# An antibody Fv against a Cro/CI family regulator

The starting design was an antibody Fv that had no reliably predicted way of sitting on its target, a Cro/CI family transcriptional regulator from Phenylobacterium sp.

Target sequence: MQRSMLLSLPKETSVNIDTAIQAVGGKAALARKLGVTHQAVCLWSSQGYAPPQRAIQIAELSGVPGIALVSPTFRQMVHALMGD

Starting Fv: VH: EVQLQQSGPELVQPGASVKISCKTSGYDITESFMHWVKQSHGKSLEWIGGIDPYDGDTSYKQSFKDKATLTVDKSSSTAYMELNSLTSEDSAVYYCATGGPRYWGQGTLVTVSA VL: DILLTQSPAILSVSPGERVSFSCRASQSIYNNLHWFQQRINGSPRLLIEYATKSASGIPSRFSGSGSGTDFTLTINSVESEDIADYYCQQGLNYPRTFGSGTKLEIK

In silico complex, binder last:
Amino acid sequence: MQRSMLLSLPKETSVNIDTAIQAVGGKAALARKLGVTHQAVCLWSSQGYAPPQRAIQIAELSGVPGIALVSPTFRQMVHALMGD
Amino acid sequence: EVQLQQSGPELVQPGASVKISCKTSGYDITESFMHWVKQSHGKSLEWIGGIDPYDGDTSYKQSFKDKATLTVDKSSSTAYMELNSLTSEDSAVYYCATGGPRYWGQGTLVTVSA
Amino acid sequence: DILLTQSPAILSVSPGERVSFSCRASQSIYNNLHWFQQRINGSPRLLIEYATKSASGIPSRFSGSGSGTDFTLTINSVESEDIADYYCQQGLNYPRTFGSGTKLEIK
């Protein structure tokens, strides 16, 4: 149950960094709210995730859970440490 | 103050095209995604698509991909939507809106004569 | 596409009454639900963003609640100026989607 549900959550209908970008009003809007360059947000969109510190900020701004905004490797590590 | 000023009403014949403008002020047009929304009969609101004015990247609802074309002229702070091959089903009020959307234009009535 | 179901289609109340508008999403949208007011011949006006946060300049009689799939807009004491259509809109994904609206009538 837990392992199966966790593996399915981030995949098909899952939210990700692009979802958060859309929710805040676009790449430029997110860049301004964070005080970063548009290019940085483009990089996050292209790679599919943001750095963990930024993911916390983006989650608060966008209403998208922070765990959905970090790298797959980082997410896997968090799940392992939390016993999920 | 954020303002979105749309072009005036259009009365057009079936098969024609129309280009609606949305002039922005009170913010930098490149700072926020521009959405376009259709409202038929003053009831249902239907998202058509949007454009990131910074790089011109567009997103369309599938049903509007062959109907609408979104562009931006950064130098005039104006977004545009062109609707092609108009039919009576395209008669509606069309809005531009920025943010999530958050701020809306006044709407542009398009009437396609039967 | 994320479907938003609003109910009821029409609310008819007396001035001073408390009224609630319902919006249900076909899947979890977390707190990404926004409420708009549209008066006759007007553009949509943002009332509540992110389910519970009042937009700037919105009277305190308007409040929002809910998360996940079930959301409520409440007017705690209806005034005649509140005659309008009310829409919910999900801000999570593209395509953006709207509920079909609830018409508020004042007796």
């Amino acid at each position: 149950m837990q392992r199966s549900m966790l593996l399915s959550l981030p995949k098909e209908t899952s939210v990700n960094i692009d979802t958060a970008i859309q929710a805040v009003g676009g790449k430029a809007a997110l860049a301004r709210k964070l005080g970063v360059t548009h290019q940085a947000v483009c990089l996050w969109s292209s790679q599919g995730y943001a750095p963990p510190q930024r993911a916390i900020q983006i989650a608060e701004l966008s209403g998208v859970p922070g765990i959905a905004l970090v790298s797959p490797t980082f997410r896997q590590m968090v799940h392992a440490l939390m016993g999920d | 103050e954020v303002q979105l000023q749309q072009s005036g009403p259009e009365l057009v014949q079936p098969g024609a095209s129309v280009k609606i403008s949305c002039k922005t002020s009170g913010y930098d047009i490149t700072e926020s995604f521009m959405h376009w929304v259709k409202q038929s009969h003053g009831k249902s609101l239907e998202w058509i698509g949007g454009i990131d004015p910074y790089d011109g990247d567009t997103s369309y609802k599938q049903s509007f991909k062959d109907k609408a074309t979104l562009t931006v002229d950064k130098s005039s702070s104006t977004a545009y939507m062109e609707l092609n091959s108009l039919t009576s089903e395209d008669s509606a009020v069309y809005y531009c809106a920025t943010g999530g959307p958050r701020y809306w234009g006044q709407g542009t009535l398009v009437t396609v004569s039967a | 596409d994320i479907l938003l179901t609003q109910s009821p289609a029409i609310l008819s109340v007396s001035p001073g009454e408390r009224v609630s508008f319902s919006c249900r999403a076909s899947q979890s949208i977390y707190n990404n639900l926004h409420w708009f007011q549209q008066r006759i011949n007007g553009s949509p006006r943002l009332l509540i963003e992110y389910a519970t946060k009042s937009a700037s300049g919105i009277p305190s009689r308007f409040s929002g609640s809910g998360s996940g799939t079930d959301f409520t807009l409440t007017i705690n004491s209806v005034e005649s100026e509140d005659i309008a259509d009310y829409y919910c809109q999900q801000g999570l994904n593209y395509p953006r989607t709207f509920g079909s609206g609830t018409k508020l009538e004042i007796k």

All structures and changes in binding described here were computed, and none was measured. Each variant was built on the best design so far, called the parent, and compared with it. Binder residues are marked VH or VL and numbered sequentially along each chain, not by an antibody scheme.

## The CDR loops of both chains

The first variant, VH D55Y/VL N32Y/VL N93Y, had lower predicted affinity than the starting design. Tyrosines often supply binding surface in antibodies, but adding them to CDR-H2, L1 and L3 left the pose unresolved.

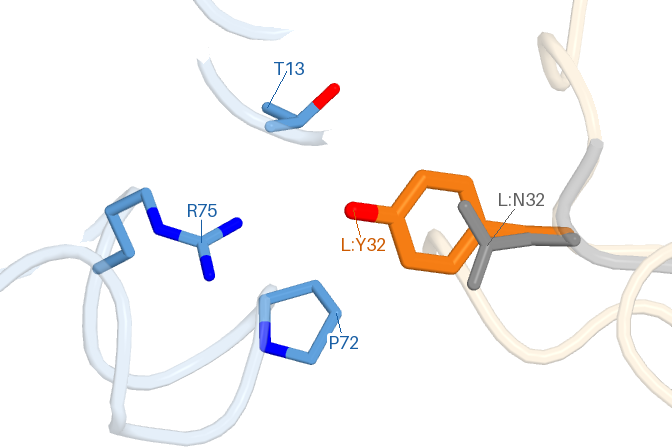
VL N32Y near target Thr13, Pro72 and Arg75, with the old binder laid onto the new pose and, as in all close-ups, the old side chain gray, the new one orange and target residues blue. The close-ups each come from a single predicted structure, whose polar contacts are dashed; the description keeps to bonds found in a majority of the models.

VH T30Y/VL N31Q/VL N32S was also expected to be a weaker binder. It put an aromatic ring in CDR-H1 and exchanged polar side chains in CDR-L1. Neither parent nor variant had a dependable pose, so contacts could not explain the drop.

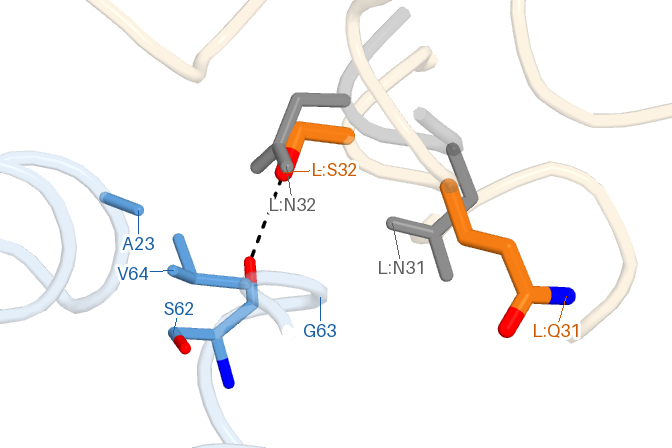
VL N32S and N31Q with target Ala23, Ser62, Gly63 and Val64.

With VH D52G/VH Y54N/VL N32D, predicted affinity again fell. CDR-H2 gave up an acid and a ring while CDR-L1 gained a negative charge, and the placement remained uncertain.

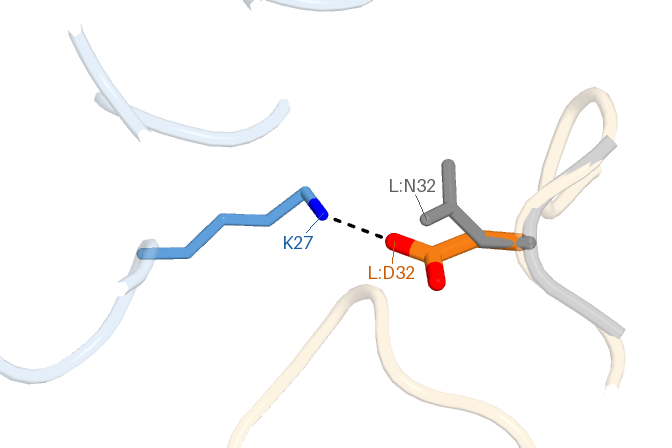
VL N32D near target Lys27, with the old binder laid onto the new pose.

VH D52Y alone was predicted to be damaging. This time the loss belonged to one edit, an acid replaced by a ring in CDR-H2, although there was no trustworthy interface to show why.

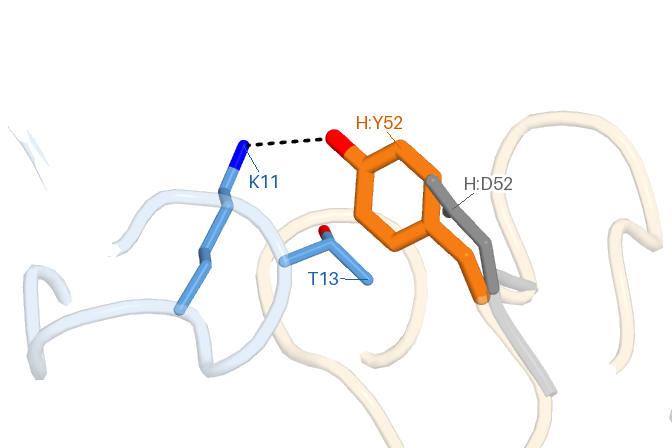
VH D52Y near target Lys11 and Thr13, with the old binder laid onto the new pose.

VH T30W/VH E31R/VL L92F gave a weaker predicted binder. Larger hydrophobic groups and a charge reversal in CDR-H1 did not settle the Fv on the target.

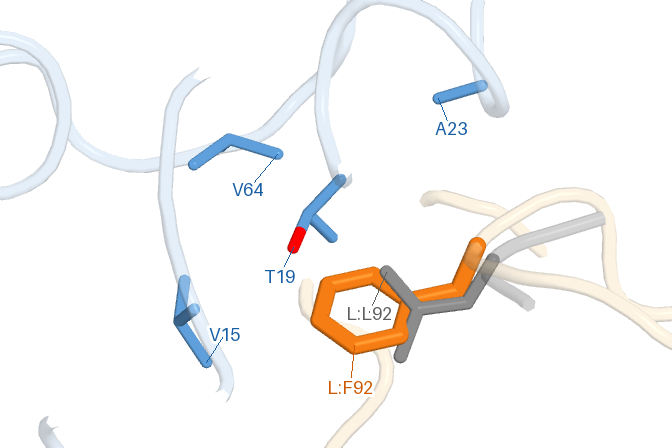
VL L92F with target Val15, Thr19, Ala23 and Val64.

The single edit VL L92H lowered predicted affinity too. It made this CDR-L3 position more polar, with the pose still undetermined, and the starting design remained the parent.

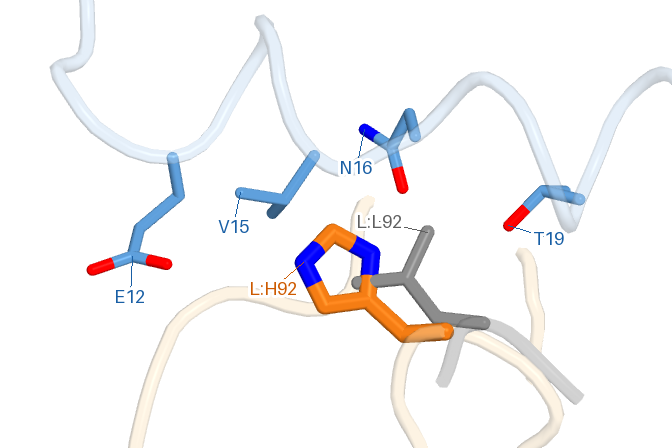
VL L92H near target Glu12, Val15, Asn16 and Thr19, with the old binder laid onto the new pose.

VH F33N was expected to be a far stronger binder, and it became the parent. The model now had a well-defined pose, in which VH Asn33 of CDR-H1 lay against Gly25 in a target loop and formed a backbone-to-backbone hydrogen bond with it.

That bond needs no particular side chain, but it does need the main chains to come close. Glycine leaves the target backbone exposed, so a plausible reading is that the phenyl ring had obstructed an approach that the compact, polar asparagine allowed.

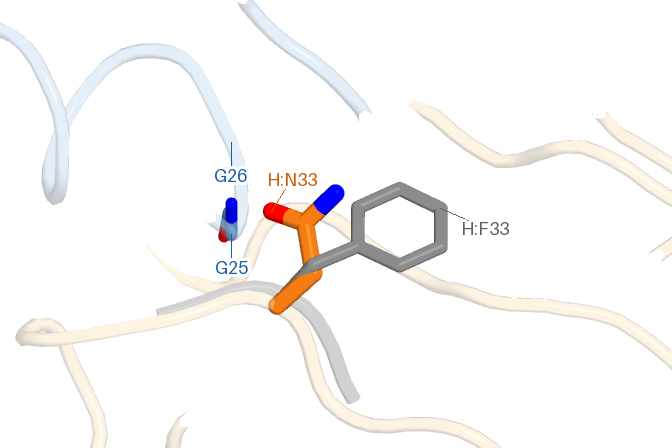
VH F33N with target Gly25 and Gly26.

## The heavy chain loops and their light chain neighbors

VH D52Y/VH D57E/VL G91E was predicted to be severely damaging. In the parent, VH Asp57 formed a salt bridge with target Lys27, VH Asp52 grazed Lys27 and His38, and VL Gly91 lay just within reach of target Ala23. The variant no longer had a clear pose. Every edit added bulk, so crowding was possible, but the blame could not be divided.

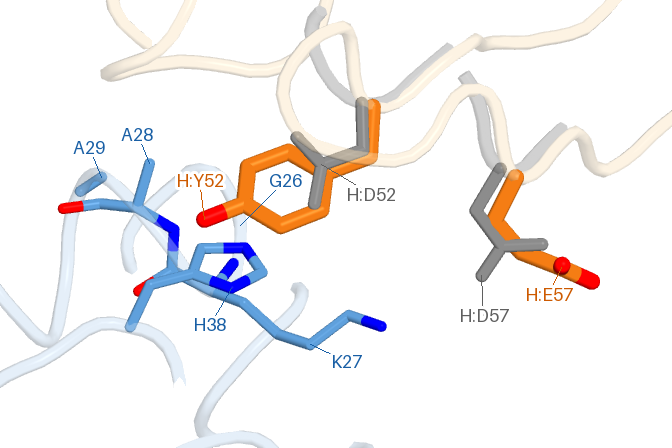
VH D52Y and D57E near target Gly26, Lys27, Ala28, Ala29 and His38, with the variant laid onto the parent's pose.

Predicted affinity was lower for VH R102E. Neither the arginine nor the glutamate at this CDR-H3 position touched the target consistently, so direct contacts did not account for the result. An indirect effect on loop shape or overall charge was conceivable.

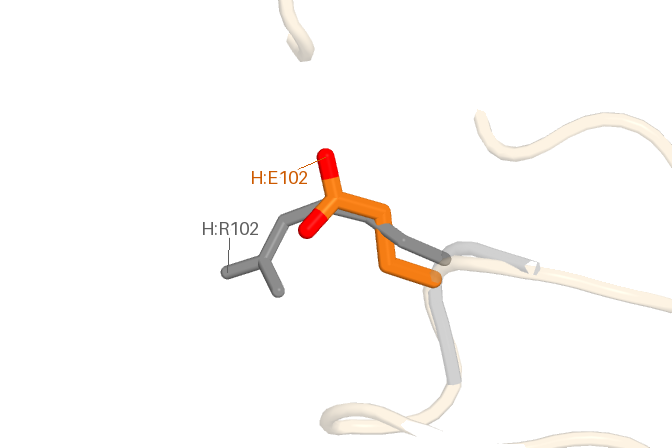
VH R102E, with no target residue close enough to be drawn.

VH D52K/VL L92T/VL P95I was expected to be a much weaker binder. The defined pose was lost. VL Leu92 had rested on target Val15 and Thr19, which a shorter threonine would probably cover less well, and VH Lys52 brought positive charge toward target Lys27. VL Pro95 had made no lasting contact, though it may have shaped CDR-L3.

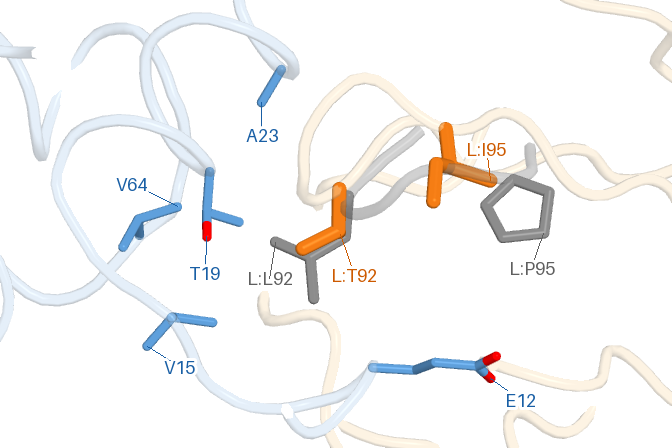
VL L92T and P95I near target Glu12, Val15, Thr19, Ala23 and Val64, with the variant laid onto the parent's pose.

For VH D55K/VL Y30R/VL N32G, predicted affinity dropped sharply. In the parent, VH Asp55 paired with target Lys27, VL Tyr30 lay across target Val15 and Pro65, and VL Asn32 hydrogen-bonded to the backbone of target Ser62. The variant could not be placed reliably. Turning a salt bridge into a meeting of like charges was one likely cost, and putting arginine on a nonpolar patch another.

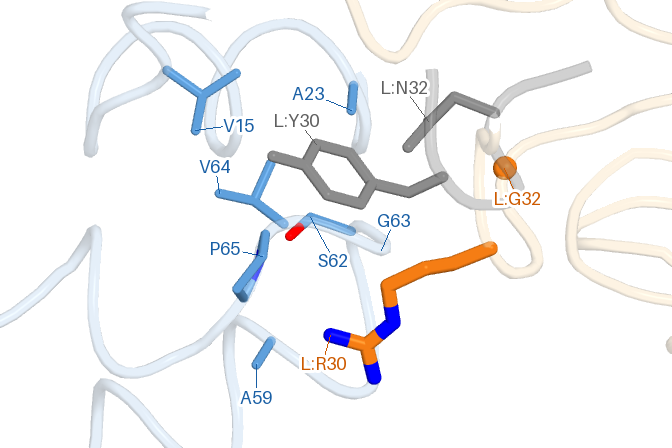
VL Y30R and N32G with target Val15, Ala23, Ala59, Ser62, Gly63, Val64 and Pro65.

VH N33G/VH Y54L/VL Y30T was likewise predicted to be very damaging. It shrank the side chains at target Gly25, His38 and the Val15/Pro65 patch, respectively, and the pose became uncertain. Glycine could in principle have kept the backbone bond of VH Asn33, but it offers less surface and more flexibility. With both tyrosines removed too, its own effect was unknown.

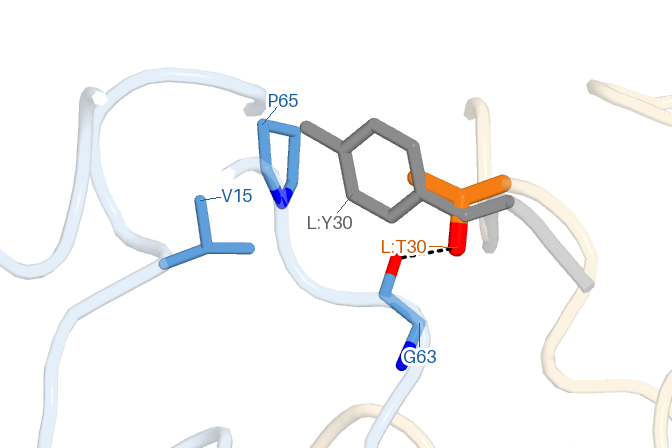
VL Y30T with target Val15, Gly63 and Pro65.

## CDR-H1 and CDR-L1

VH S32D/VL N32V/VL R96W had lower predicted affinity than the parent. VH Ser32, VL Asn32 and VL Arg96 had hydrogen-bonded to the target backbone at Gly25, Ser62 and Gln22, respectively. Those bonds gave way to nonbonded contacts: VH Asp32 against target Ala29, VL Val32 against target Gly63, and VL Trp96 only brushing target Gln22. Aspartate normally cannot donate a hydrogen bond, and tryptophan lacks arginine's flexible reach, which may have mattered here.

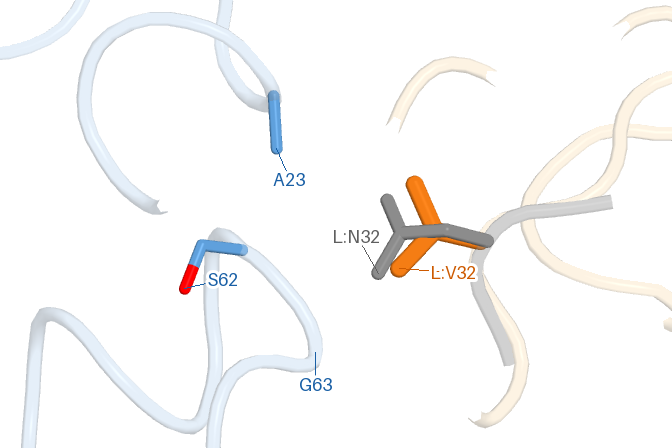
VL N32V with target Ala23, Ser62 and Gly63.

VH E31D/VL N32V/VL N93L was predicted to be advantageous and took over as parent. VH Glu31 had merely leaned on Arg32 in a target helix. The shorter VH Asp31 formed a salt bridge with it, along with main-chain hydrogen bonds to target Ala29 and Arg32. VL Val32 again traded the Ser62 bond for contact with target Gly63, while VL Leu93, like the asparagine before it, touched the target only lightly.

Better placement of the acid was the most plausible source of the gain, though it was not isolated. Since VL N32V also appeared here, it was unlikely to explain the previous loss on its own.

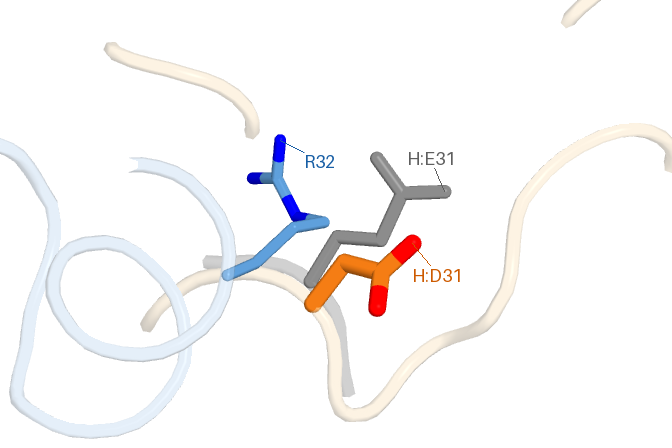
VH E31D with target Arg32.

## CDR-H2 and the light chain surface

Predicted affinity rose with VH D55E/VL S28Q/VL Y94F, which became the parent. VH Glu55 kept the salt bridge to target Lys27, and its longer side chain also lay against Lys27 and His38. VL Gln28 retained the serine's main-chain hydrogen bond to target Thr13, and VL Phe94 sat on target Gln22 as the tyrosine had. Elsewhere, VH Asn33 gained a hydrogen bond to target Gln22. The added contacts could explain the improvement, but the credit belonged to the set.

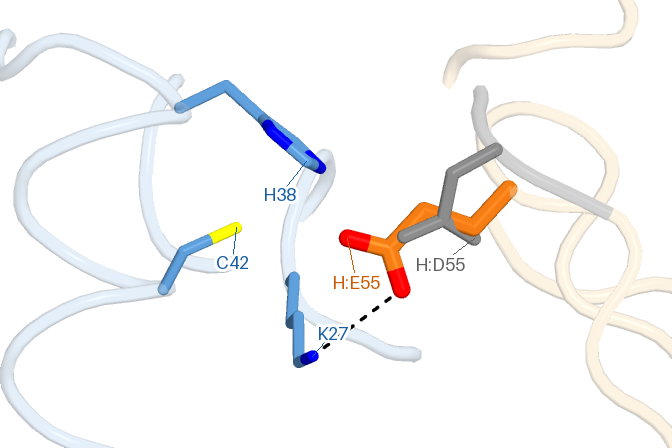
VH D55E with target Lys27, His38 and Cys42.

VL Y50W/VL G91M/VL L92T was expected to bind far more weakly. In CDR-L2, VL Tyr50 had contacted target Ser62 and hydrogen-bonded to the backbone of target Ala23 and Leu61. Tryptophan is larger and lacks the hydroxyl suited to that role. The variant also added bulk beside target Ala23 and shortened VL Leu92, and no convincing pose survived.

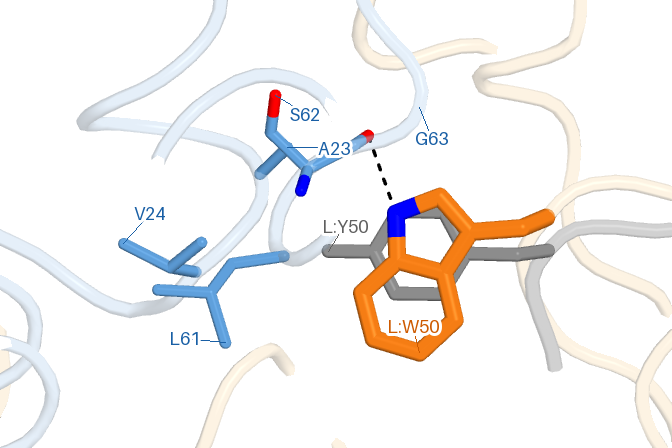
VL Y50W with target Ala23, Val24, Leu61, Ser62 and Gly63.

VL Q28L was predicted to be tolerated, with essentially no change, so the parent was kept. Leucine made the same main-chain hydrogen bond to target Thr13 as serine and glutamine had, suggesting that the side chain mattered little at this CDR-L1 position.

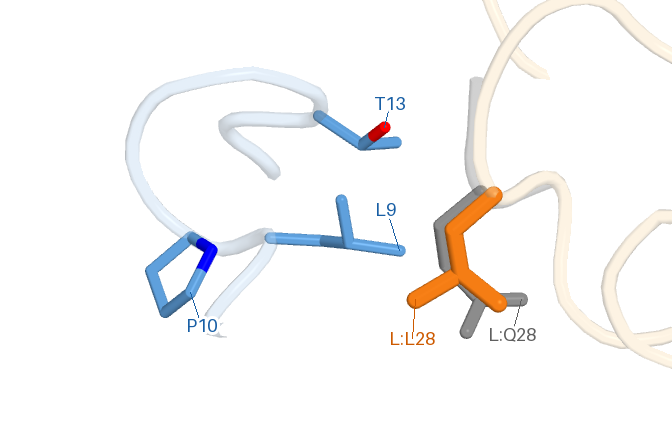
VL Q28L with target Leu9, Pro10 and Thr13.

## CDR-H1 and the light chain loops

VH D31K/VL N31S/VL G91F had much lower predicted affinity. VH Lys31 made a main-chain hydrogen bond to target Arg32, but the salt bridge was gone, and VL Ser31 lost the asparagine's faint contact with target Gly63. VL Phe91 pressed on target Ala23, and new hydrogen bonds to target Gln22 came from its backbone and from VL Leu92 and Arg96.

Meanwhile, VH Asn33 lost its bond to target Gln22, and VL Gln27 and Gln28 lost theirs to target Thr13. The interface seemed to have shifted, with the local gains failing to offset those losses and the charge reversal.

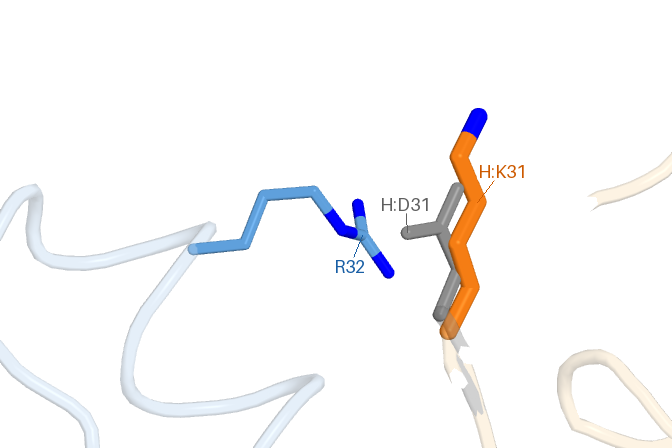
VH D31K with target Arg32.

## The whole interface

The best design carried VH E31D/F33N/D55E and VL S28Q/N32V/N93L/Y94F. It had a well-defined modelled interface and was expected to be a far stronger binder than the starting Fv.

Final Fv: VH: EVQLQQSGPELVQPGASVKISCKTSGYDITDSNMHWVKQSHGKSLEWIGGIDPYEGDTSYKQSFKDKATLTVDKSSSTAYMELNSLTSEDSAVYYCATGGPRYWGQGTLVTVSA VL: DILLTQSPAILSVSPGERVSFSCRASQQIYNVLHWFQQRINGSPRLLIEYATKSASGIPSRFSGSGSGTDFTLTINSVESEDIADYYCQQGLLFPRTFGSGTKLEIK

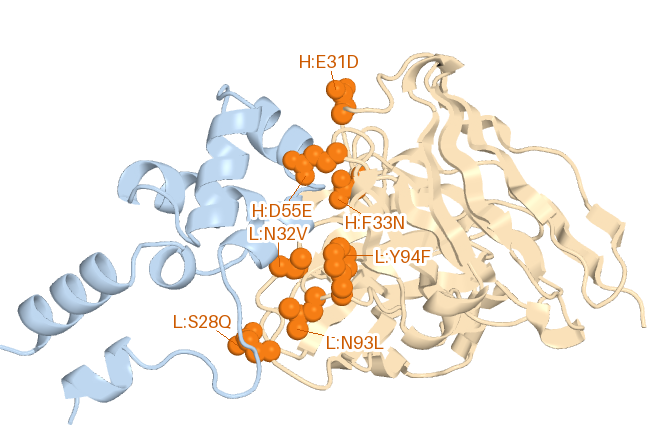
The whole final complex, with the target pale blue, the binder pale orange and side chains that differ from the start shown as orange spheres.

On the heavy chain, the predictions favored a compact, polar residue at VH 33, the only position where a lone edit improved the design. VH Asn33 and Ser32 met the exposed backbone of target Gly25. Acids faced the basic residues nearby, with VH Asp31 at target Arg32 and VH Glu55 at target Lys27, while VH Tyr54 covered target His38.

On the light chain, they favored aromatic or aliphatic surface: VL Tyr30 on target Val15 and Pro65, VL Leu92 on target Val15 and Thr19, and VL Phe94 on target Gln22. Hydrogen-bond donors at VL Tyr50 and Arg96 engaged the target backbone. VL 28 worked through its main chain and appeared the most forgiving position.

The predictions argued against phenylalanine at VH 33, replacing VH Asp52 or VL Leu92, and an acid in place of VH Arg102. Basic residues at VH 31 or 55 and larger side chains at VL Gly91 also looked worth avoiding, although those edits were only ever tried alongside others.